# Fitting a Small Helical Binder to a Phosphatase Surface

The target is a tyrosine specific protein phosphatases domain-containing protein from Actinomycetota, and the site poses a mixed chemical problem. One side is a helix offering small and greasy residues (Ala197, Ile200, Gly204) beside the positive charge of Arg201. The other is made of loops: acidic Glu65 and Asp87, the flexible glycines Gly89 and Gly90, and His120, Met121 and Asn124 in the signature catalytic loop of this enzyme family. A binder must cover the greasy patch while satisfying the charges around it.

Target: MTTSLTSLPRSARPDSPHRMWREICWVDTQLAVSGDLPMNSDAAREQLEMWEEAGITDVFDMRGECDDTEFIHAHSHIRSHWFGVDDNGGKRSDAWFASLTEKCSEVLSDPNCKILVHCHMGVNRGPSAMYAVMLTQGWGHLDALRAIRNARPIAGIIYAADAARWHASQAGKSQTEISALGSEVEEWLERNYLDLAYVIRSIGNRIAQI

The starting binder, a 67-residue helical miniprotein, was the first reference: MKAVEKAIKESSLSDGDKKYFLQELANAKTPKERVNVILDVFGKLQGKNKKLYKVVYKEIMKYYYKQ

Structure prediction before any mutation:
Amino acid sequence: MTTSLTSLPRSARPDSPHRMWREICWVDTQLAVSGDLPMNSDAAREQLEMWEEAGITDVFDMRGECDDTEFIHAHSHIRSHWFGVDDNGGKRSDAWFASLTEKCSEVLSDPNCKILVHCHMGVNRGPSAMYAVMLTQGWGHLDALRAIRNARPIAGIIYAADAARWHASQAGKSQTEISALGSEVEEWLERNYLDLAYVIRSIGNRIAQI
Amino acid sequence: MKAVEKAIKESSLSDGDKKYFLQELANAKTPKERVNVILDVFGKLQGKNKKLYKVVYKEIMKYYYKQ
């Protein structure tokens, strides 16, 4: 099968990605993804108030470049959990998946708790971590991708195959099965292509406007 | 030679695409102009060519996380 590069479906370029950047996107009743808090402290307090009003009890921050924990604890009742990594496009470590999902599972055992998993743009590190969380919560490996993309059309989820391979390894699957699951995730992302360059450019232009 | 340029040369992009993108990178005079060319490379890949894809993604995010 030959893939054409002459045109892309409308779903590959969702309208105005910068408008969704900091929206709270609910993947499930306890699970949300978004971008980060604004840099301006008044705007950040306003966004944090919206997180509290939405019922978010715990925030999981995947940004290696900063940590808002002190600010969040000073201005809200939200518990902040920092699991920052570089967004370098490389293989995500098993240790990162294991530690973040362990803490998320502890929080999610209380049905009154709702988690927000975020990074800077809410397009990769956050959604990829959410995917790992959903796998540990019993979601099917393609169903979780669909749920994240439906809730947040701008989510690239680039580390999803790493998460799927990690989770399958934890379940004691053979290397052949681990490889097959990783390939299925990669194939799904290819078939459901998101023009992430367009998304990043849209959000990046908004950042420059401030 | 910068990592993006090396990765383009070593990639499975067509010779025409390699020549075009290397020329555009050579013509880029500011960090913003450079990252826009790298975004064009990233978009051309459509998630394929994993080695080049990861190199260009890293450079793109490095630019935006310094903002």
């Amino acid at each position: 099968m030959t893939t054409s590069l002459t045109s892309l479906p409308r779903s590959a370029r969702p309208d105005s990605p910068h408008r969704m950047w900091r929206e709270i996107c609910w993947v499930d009743t306890q699970l949300a993804v978004s971008g980060d808090l604004p840099m301006n402290s008044d705007a950040a307090r306003e966004q944090l108030e919206m997180w509290e009003e939405a019922g978010i009890t715990d925030v999981f921050d995947m940004r290696g470049e900063c940590d808002d924990t002190e600010f969040i604890h000073a201005h809200s009742h939200i518990r902040s959990h920092w699991f920052g990594v570089d967004d370098n496009g490389g293989k995500r470590s098993d240790a990162w998946f294991a530690s973040l999902t362990e803490k998320c599972s502890e929080v999610l055992s209380d049905p009154n708790c709702k988690i927000l998993v975020h990074c800077h743009m809410g397009v990769n590190r956050g959604p990829s971590a959410m995917y790992a969380v959903m796998l540990t919560q019993g979601w099917g490996h393609l169903d979780a991708l669909r749920a994240i993309r439906n809730a947040r059309p701008i989510a690239g989820i680039i580390y999803a195959a790493d998460a799927a391979r990690w989770h399958a390894s934890q379940a004691g699957k053979s290397q052949t099965e681990i490889s097959a699951l990783g390939s299925e995730v990669e194939e799904w992302l290819e078939r459901n292509y998101l023009d992430l360059a367009y998304v990043i450019r849209s959000i990046g232009n908004r950042i420059a406007q401030i | 030679m910068k990592a993006v340029e090396k990765a383009i040369k070593e990639s499975s992009l067509s010779d025409g695409d390699k020549k075009y993108f290397l020329q555009e990178l050579a013509n880029a005079k500011t960090p913003k102009e450079r990252v826009n060319v790298i975004l064009d490379v990233f978009g051309k890949l459509q998630g394929k060519n994993k080695k080049l894809y990861k190199v260009v993604y890293k450079e793109i995010m490095k630019y935006y996380y310094k903002q």

Its third helix lay against the target's Ala197 and Arg201, and its fourth ran across the loops. Each mutant below was compared with the reference of the moment, which it replaced only if predicted to bind better. No laboratory test stands behind any of this: the structures and the binding effects alike were computed by a model.

## 1. Ile38Met

Binder residue 38 sat in helix 3, and the substitution exchanged one greasy side chain for a longer, more flexible one. As far as binding the target goes, Ile38Met was predicted to be beneficial, and the mutant became the reference. Neither isoleucine nor methionine held a steady contact with the target. The one recorded gain was elsewhere, where the binder's Met61 now packed against the target's Met121. The effect was therefore probably indirect, but the contacts do not show how it arose.

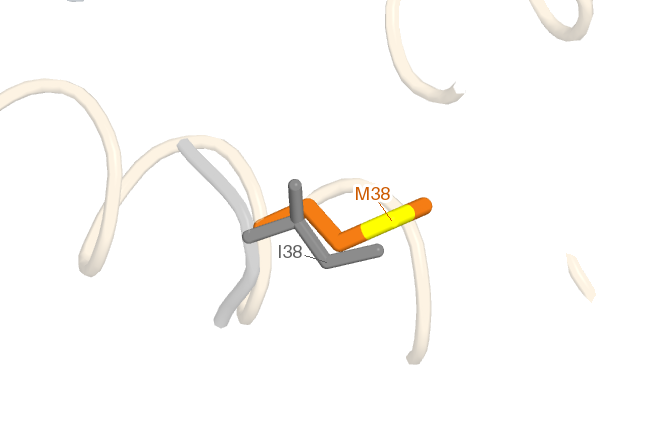
Ile38Met, with the old side chain in gray and the new one in orange; target residues, blue in these close-ups, lie too far away to be drawn. Only one of the repeated predictions is pictured each time, with dashes for its possible hydrogen bonds; the text follows the consensus of the predictions, so the two can differ.

## 2. Gly47Trp and Tyr57His

Gly47 lay in the loop before helix 4, only grazing the target's Tyr193. Tyr57, in helix 4, hydrogen-bonded to Asp87 and Asn124 and packed on Asp87, Gly89, Asn124 and Ile158. After Gly47Trp and Tyr57His, the binder was predicted to hold on to the target far more loosely than the reference did, so the reference stayed. Trp47 found new neighbors in Glu186 and Leu189, but His57 kept only its packing on Asp87, and the whole binder settled in a different pose. The smaller histidine ring may have been unable to replace tyrosine's many contacts, though the two substitutions cannot be separated.

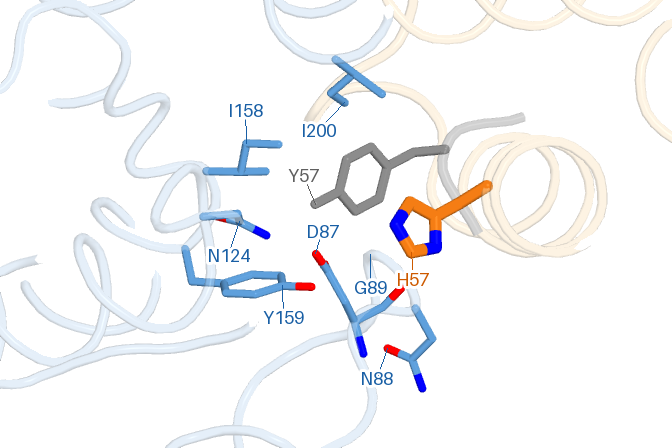
Tyr57His, near the target's Asp87, Asn88, Gly89, Asn124 and Ile158.

## 3. Phe42Leu

Phe42, in helix 3, packed on the target's Leu196 and Ala197. The Phe42Leu form of the binder was predicted to grip the target about as tightly as the reference, which was kept. Leu42 still packed on Ala197 but gave up Leu196, and the binder's Tyr53 lost its contact with Ile158. Leucine is smaller than phenylalanine yet still greasy, which may be why so little changed.

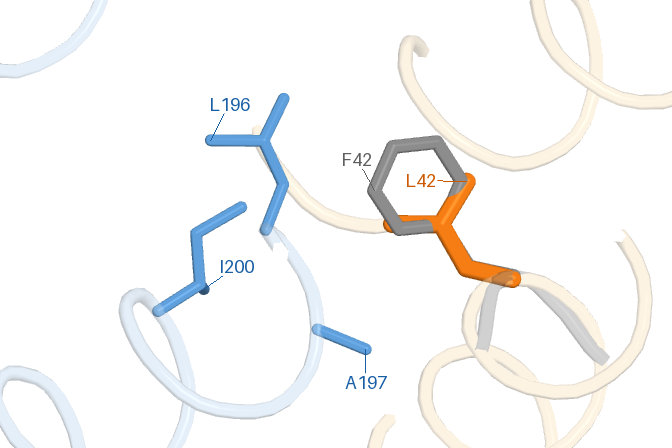
Phe42Leu, beside the target's Leu196, Ala197 and Ile200.

## 4. Asn36Glu

Asn36, in helix 3, hydrogen-bonded to the target's Arg201. As far as binding the target goes, Asn36Glu was predicted to be roughly neutral, and the reference stood. Glu36 formed a salt bridge with Arg201, and its backbone hydrogen-bonded to the same residue. Opposite charges suit each other, but the binder's Asp40 already paired with this arginine, so a second acid may have added little.

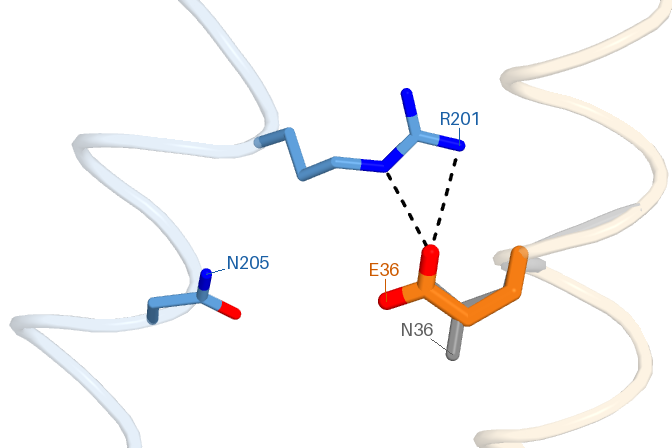
Asn36Glu, facing the target's Arg201 and Asn205.

## 5. Phe42Glu and Tyr65Phe

This mutant placed an acid at position 42, against Leu196 and Ala197, and removed the hydroxyl of Tyr65 near the end of helix 4. That tyrosine packed on Glu65, Asp87, His120 and Arg125 and hydrogen-bonded to Asp87 and Arg125. After Phe42Glu and Tyr65Phe, the binder was predicted to hold on far more loosely than the reference, which remained in place. The model could not place this mutant dependably, so its new contacts cannot be described. A charge set against a greasy patch is a likely contributor, but the lost hydroxyl may also have mattered.

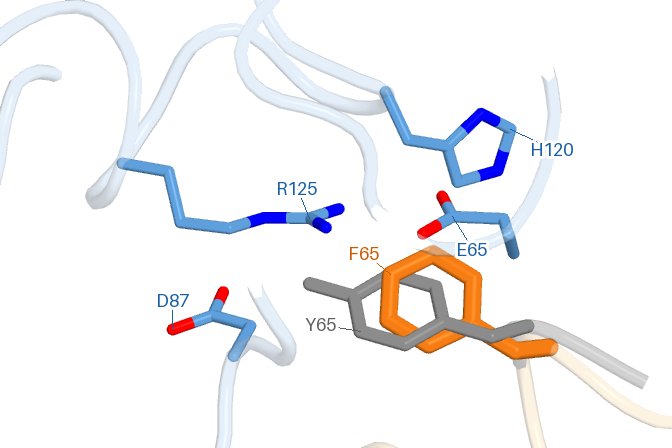
Tyr65Phe, among the target's Glu65, Asp87, His120 and Arg125.

## 6. Gln46Arg and Tyr53Leu

Gln46, in the loop between helices 3 and 4, packed on the target's Tyr193, while Tyr53, in helix 4, packed on Ile158. The Gln46Arg and Tyr53Leu form of the binder was predicted to grip the target more tightly, and it became the new reference. Arg46 kept Tyr193 and reached Leu8 as well. Leu53 had no steady contact with the target. The longer arginine side chain may explain the wider reach at position 46, but the gain belongs to the pair, since neither substitution was tried alone.

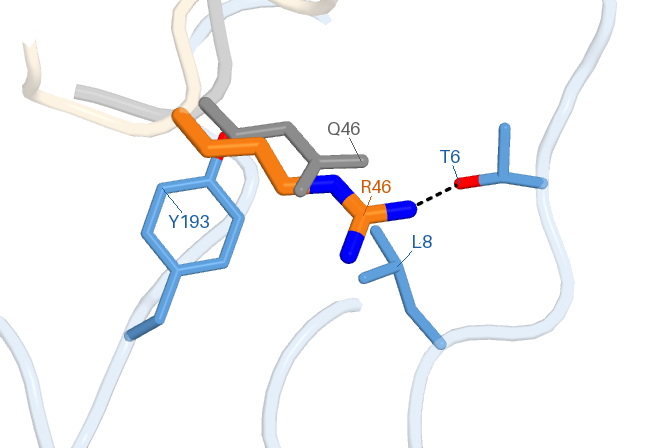
Gln46Arg, near the target's Thr6, Leu8 and Tyr193.

## 7. Phe42Asp and Arg46Trp

Phe42 now packed on Ala197 alone, and Arg46 on Leu8 and Tyr193. The mutant replaced the first with a short acid and the second with a large aromatic ring. As far as binding the target goes, Phe42Asp and Arg46Trp together were predicted to be severely detrimental, and the reference was unchanged. Again no trustworthy placement emerged from which to read the new contacts. Aspartate, like glutamate before it, would have set a charge against a greasy surface, a plausible cause that the accompanying tryptophan leaves unproven.

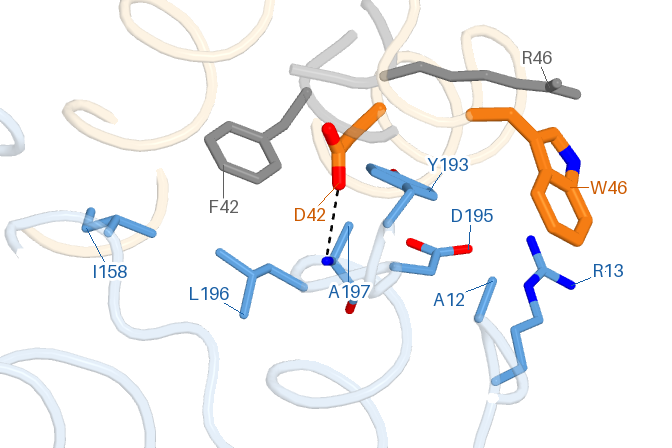
Phe42Asp and Arg46Trp, with the target's Tyr193, Asp195, Leu196 and Ala197 among the residues drawn.

## 8. Tyr65Ser

Tyr65 still had its packing on Glu65, Asp87, His120 and Arg125 and its hydrogen bonds to Asp87 and Arg125. This substitution cut the side chain down to a small hydroxyl-bearing one. After Tyr65Ser, the binder was predicted to hold on to the target more tightly than the reference did, and the mutant took its place. Ser65 touched only Glu65. Elsewhere, the binder's Met61 gained packing on Asp87, and the backbone of its Tyr64 gained a hydrogen bond to His120. These gains may have offset the losses, but a count of contacts alone would not have foretold the result.

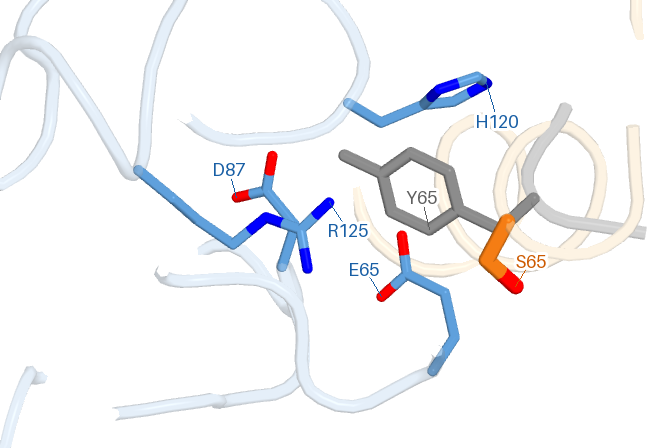
Tyr65Ser, near the target's Glu65, Asp87, His120 and Arg125.

## 9. Gly16Ala and Lys58Arg

Gly16 lay in helix 2, away from the target, while Lys58, in helix 4, packed on Asn88. The Gly16Ala and Lys58Arg form of the binder was predicted to grip the target just as tightly, to within a small margin, and the reference was retained. Ala16 made no steady contact, and Arg58 packed on Asn88 as lysine had. Both side chains at position 58 are long and positively charged, which fits the small effect.

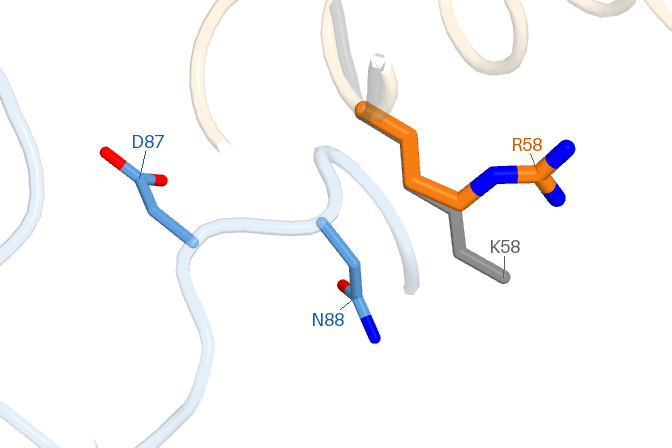
Lys58Arg, beside the target's Asp87 and Asn88.

## 10. Leu39Asp

Leu39, in helix 3, packed on the target's Ala197, Ile200 and Arg201. As far as binding the target goes, Leu39Asp was predicted to be strongly detrimental, so the reference held. Asp39 formed a salt bridge with Arg201, but the greasy packing was gone, as were Asn36's hydrogen bond and Asp40's salt bridge to that same arginine. The backbone bond from Tyr64 to His120 also disappeared. New packing by Phe42 and Tyr57 on Leu196, and by Lys50 on Glu186, did not make up the difference. The likeliest reason is that a small charged group cannot fill a greasy contact.

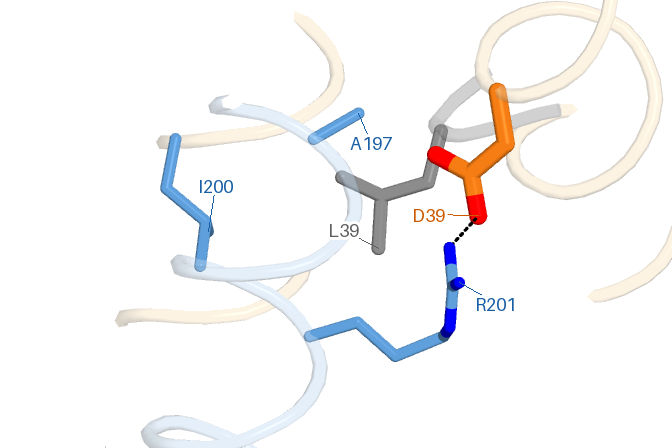
Leu39Asp, against the target's Ala197, Ile200 and Arg201.

## 11. Lys58Arg

Here the substitution at position 58 stood alone, without the change at Gly16. After Lys58Arg, the binder was predicted to hold on to the target about as tightly as the reference did, and the reference stayed. Arg58 packed on Asn88, just as Lys58 had. Keeping both the length and the charge probably left little to change.

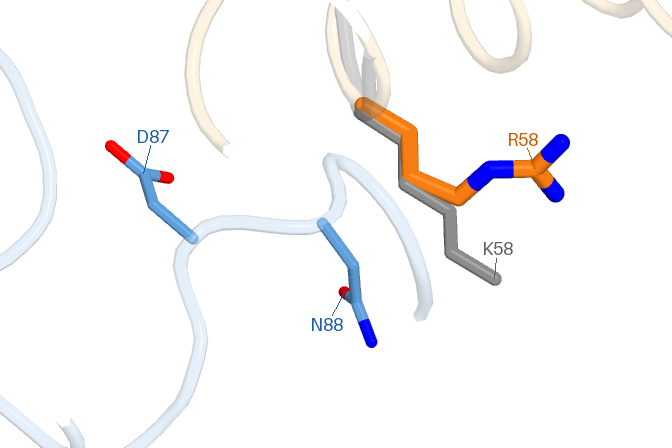
Lys58Arg on its own, beside the target's Asp87 and Asn88.

## 12. Lys58Tyr

The same position next received an aromatic ring in place of a positive charge. The Lys58Tyr form of the binder was predicted to grip the target about as tightly as before, and it was not carried forward. Tyr58 packed on Asp86, Asp87 and Asn88 and hydrogen-bonded to Asp86, a richer set of contacts than lysine's. Losing a positive charge beside two acids may have canceled that benefit.

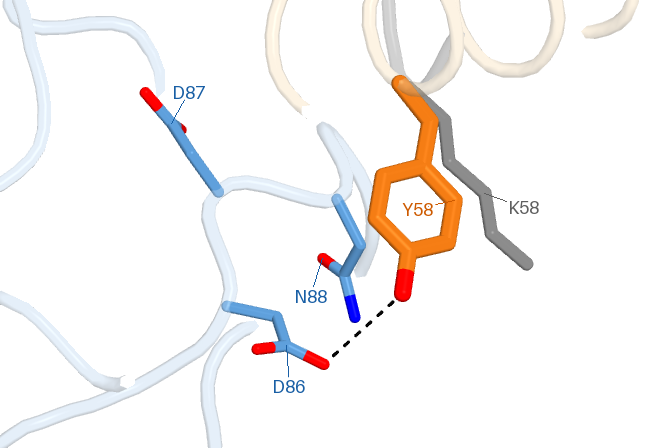
Lys58Tyr, near the target's Asp86, Asp87 and Asn88.

## 13. Lys54Ser and Tyr57Asn

Both residues belonged to helix 4. Lys54 packed on Gly89, while Tyr57 packed on Asp87, Gly89 and Ile158 and hydrogen-bonded to Asp87 and Asn124. As far as binding the target goes, Lys54Ser and Tyr57Asn together were predicted to be severely detrimental, leaving the reference in place. The modeled placement was too uncertain to show what either new side chain touched. Both were smaller than the originals, and asparagine lacks an aromatic ring, so lost packing is a reasonable suspicion, though not one that can be assigned to either position.

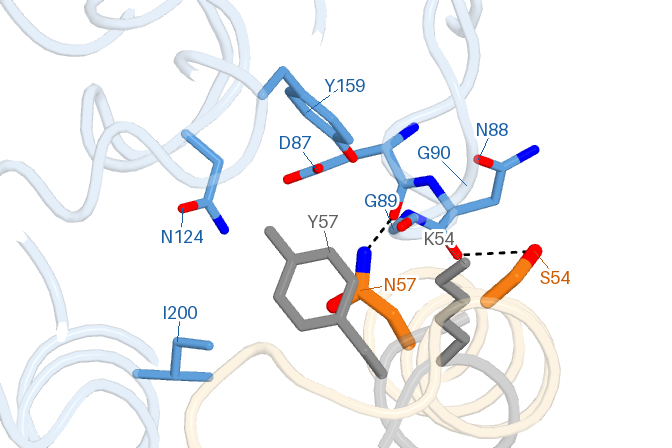
Lys54Ser and Tyr57Asn, near the target's Asp87, Asn88, Gly89, Gly90 and Asn124.

## 14. Lys54Glu and Ser65Pro

This mutant reversed the charge at position 54 and put proline at position 65, where serine packed on Glu65. After Lys54Glu and Ser65Pro, the binder was predicted to hold on far more loosely than the reference, which was kept. Glu54 still packed on Gly89 and now on Gly90, whereas Pro65 made only marginal contact with His120. The pose shifted, bringing Phe42 against Leu196. Proline fits poorly within helices and may have disturbed this one, but the charge reversal came with it.

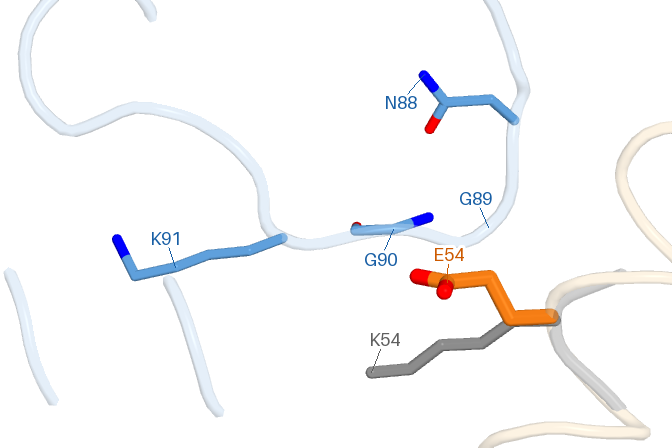
Lys54Glu, near the target's Asn88, Gly89, Gly90 and Lys91.

## 15. Asn36Asp

Position 36 was revisited with an acid shorter than glutamate. The Asn36Asp form of the binder was predicted to grip the target about as tightly as the reference, which did not change. A salt bridge to Arg201 replaced the hydrogen bond to it. As with glutamate, Asp40's existing salt bridge may have left little for another acid to add.

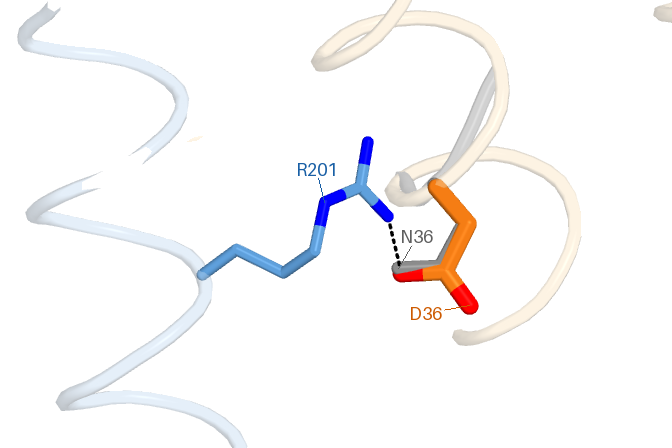
Asn36Asp, facing the target's Arg201.

## 16. Tyr64Phe

Tyr64, in helix 4, packed on Met121, Ile200 and Gly204, and its backbone hydrogen-bonded to His120. As far as binding the target goes, Tyr64Phe was predicted to be neutral or nearly so, and the reference stood. Phe64 kept every one of those contacts. The substitution removed only a hydroxyl, so the aromatic ring probably supplied most of what this side chain offered.

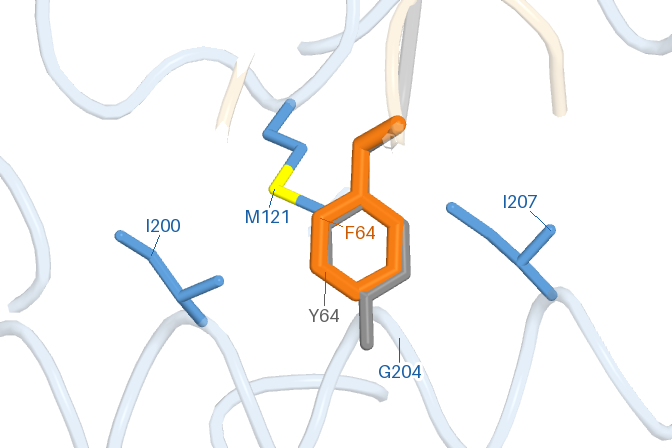
Tyr64Phe, against the target's Met121, Ile200, Gly204 and Ile207.

## The final design

The best design overall was the mutant from trial 8, carrying Ile38Met, Gln46Arg, Tyr53Leu and Tyr65Ser. It was predicted to bind far better than the starting binder, with a confidently modeled interface: MKAVEKAIKESSLSDGDKKYFLQELANAKTPKERVNVMLDVFGKLRGKNKKLLKVVYKEIMKYYSKQ

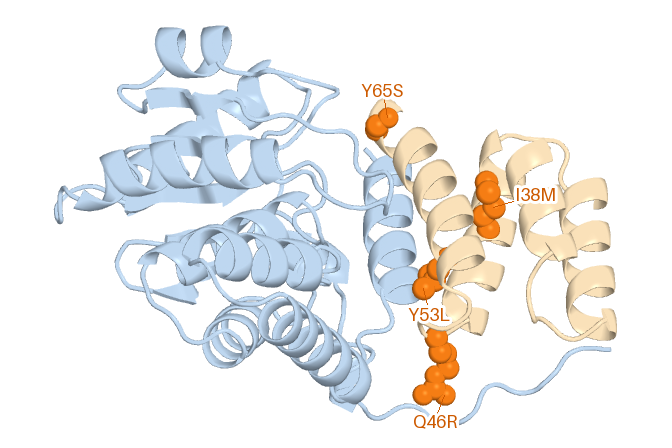
The whole final complex, with the target in pale blue, the binder in pale orange, and the side chains that differ from the start as orange spheres.

## What this target wants from a binder

The predictions favor a greasy anchor on the target's helix. Leucine at binder position 39 covered Ala197 and Ile200, and aspartate there was costly even on its own. Position 42 accepted phenylalanine or leucine, while both mutants with an acid there fared far worse, each alongside a second substitution. Near Arg201, position 36 tolerated asparagine, aspartate or glutamate about equally while Asp40 kept its salt bridge.

Across the loops, the predictions favor keeping Tyr57, which reached Asp87, Asn124 and Ile158; both mutants that replaced it did badly, though never through that change alone. Lys54 deserves similar, equally tentative, caution. Position 64 needs an aromatic ring but not its hydroxyl, and position 58 accepted lysine, arginine or tyrosine. At position 65, small, polar serine was preferred to tyrosine, and proline is best avoided, with the reservation that it was tried only in a pair. Arginine at position 46 is a sensible choice beside Leu8 and Tyr193, although its benefit was never separated from that of Tyr53Leu.

Two broader lessons follow. A new salt bridge did not make up for lost greasy packing at position 39, and more contacts did not always mean better predicted binding, as positions 58 and 65 showed.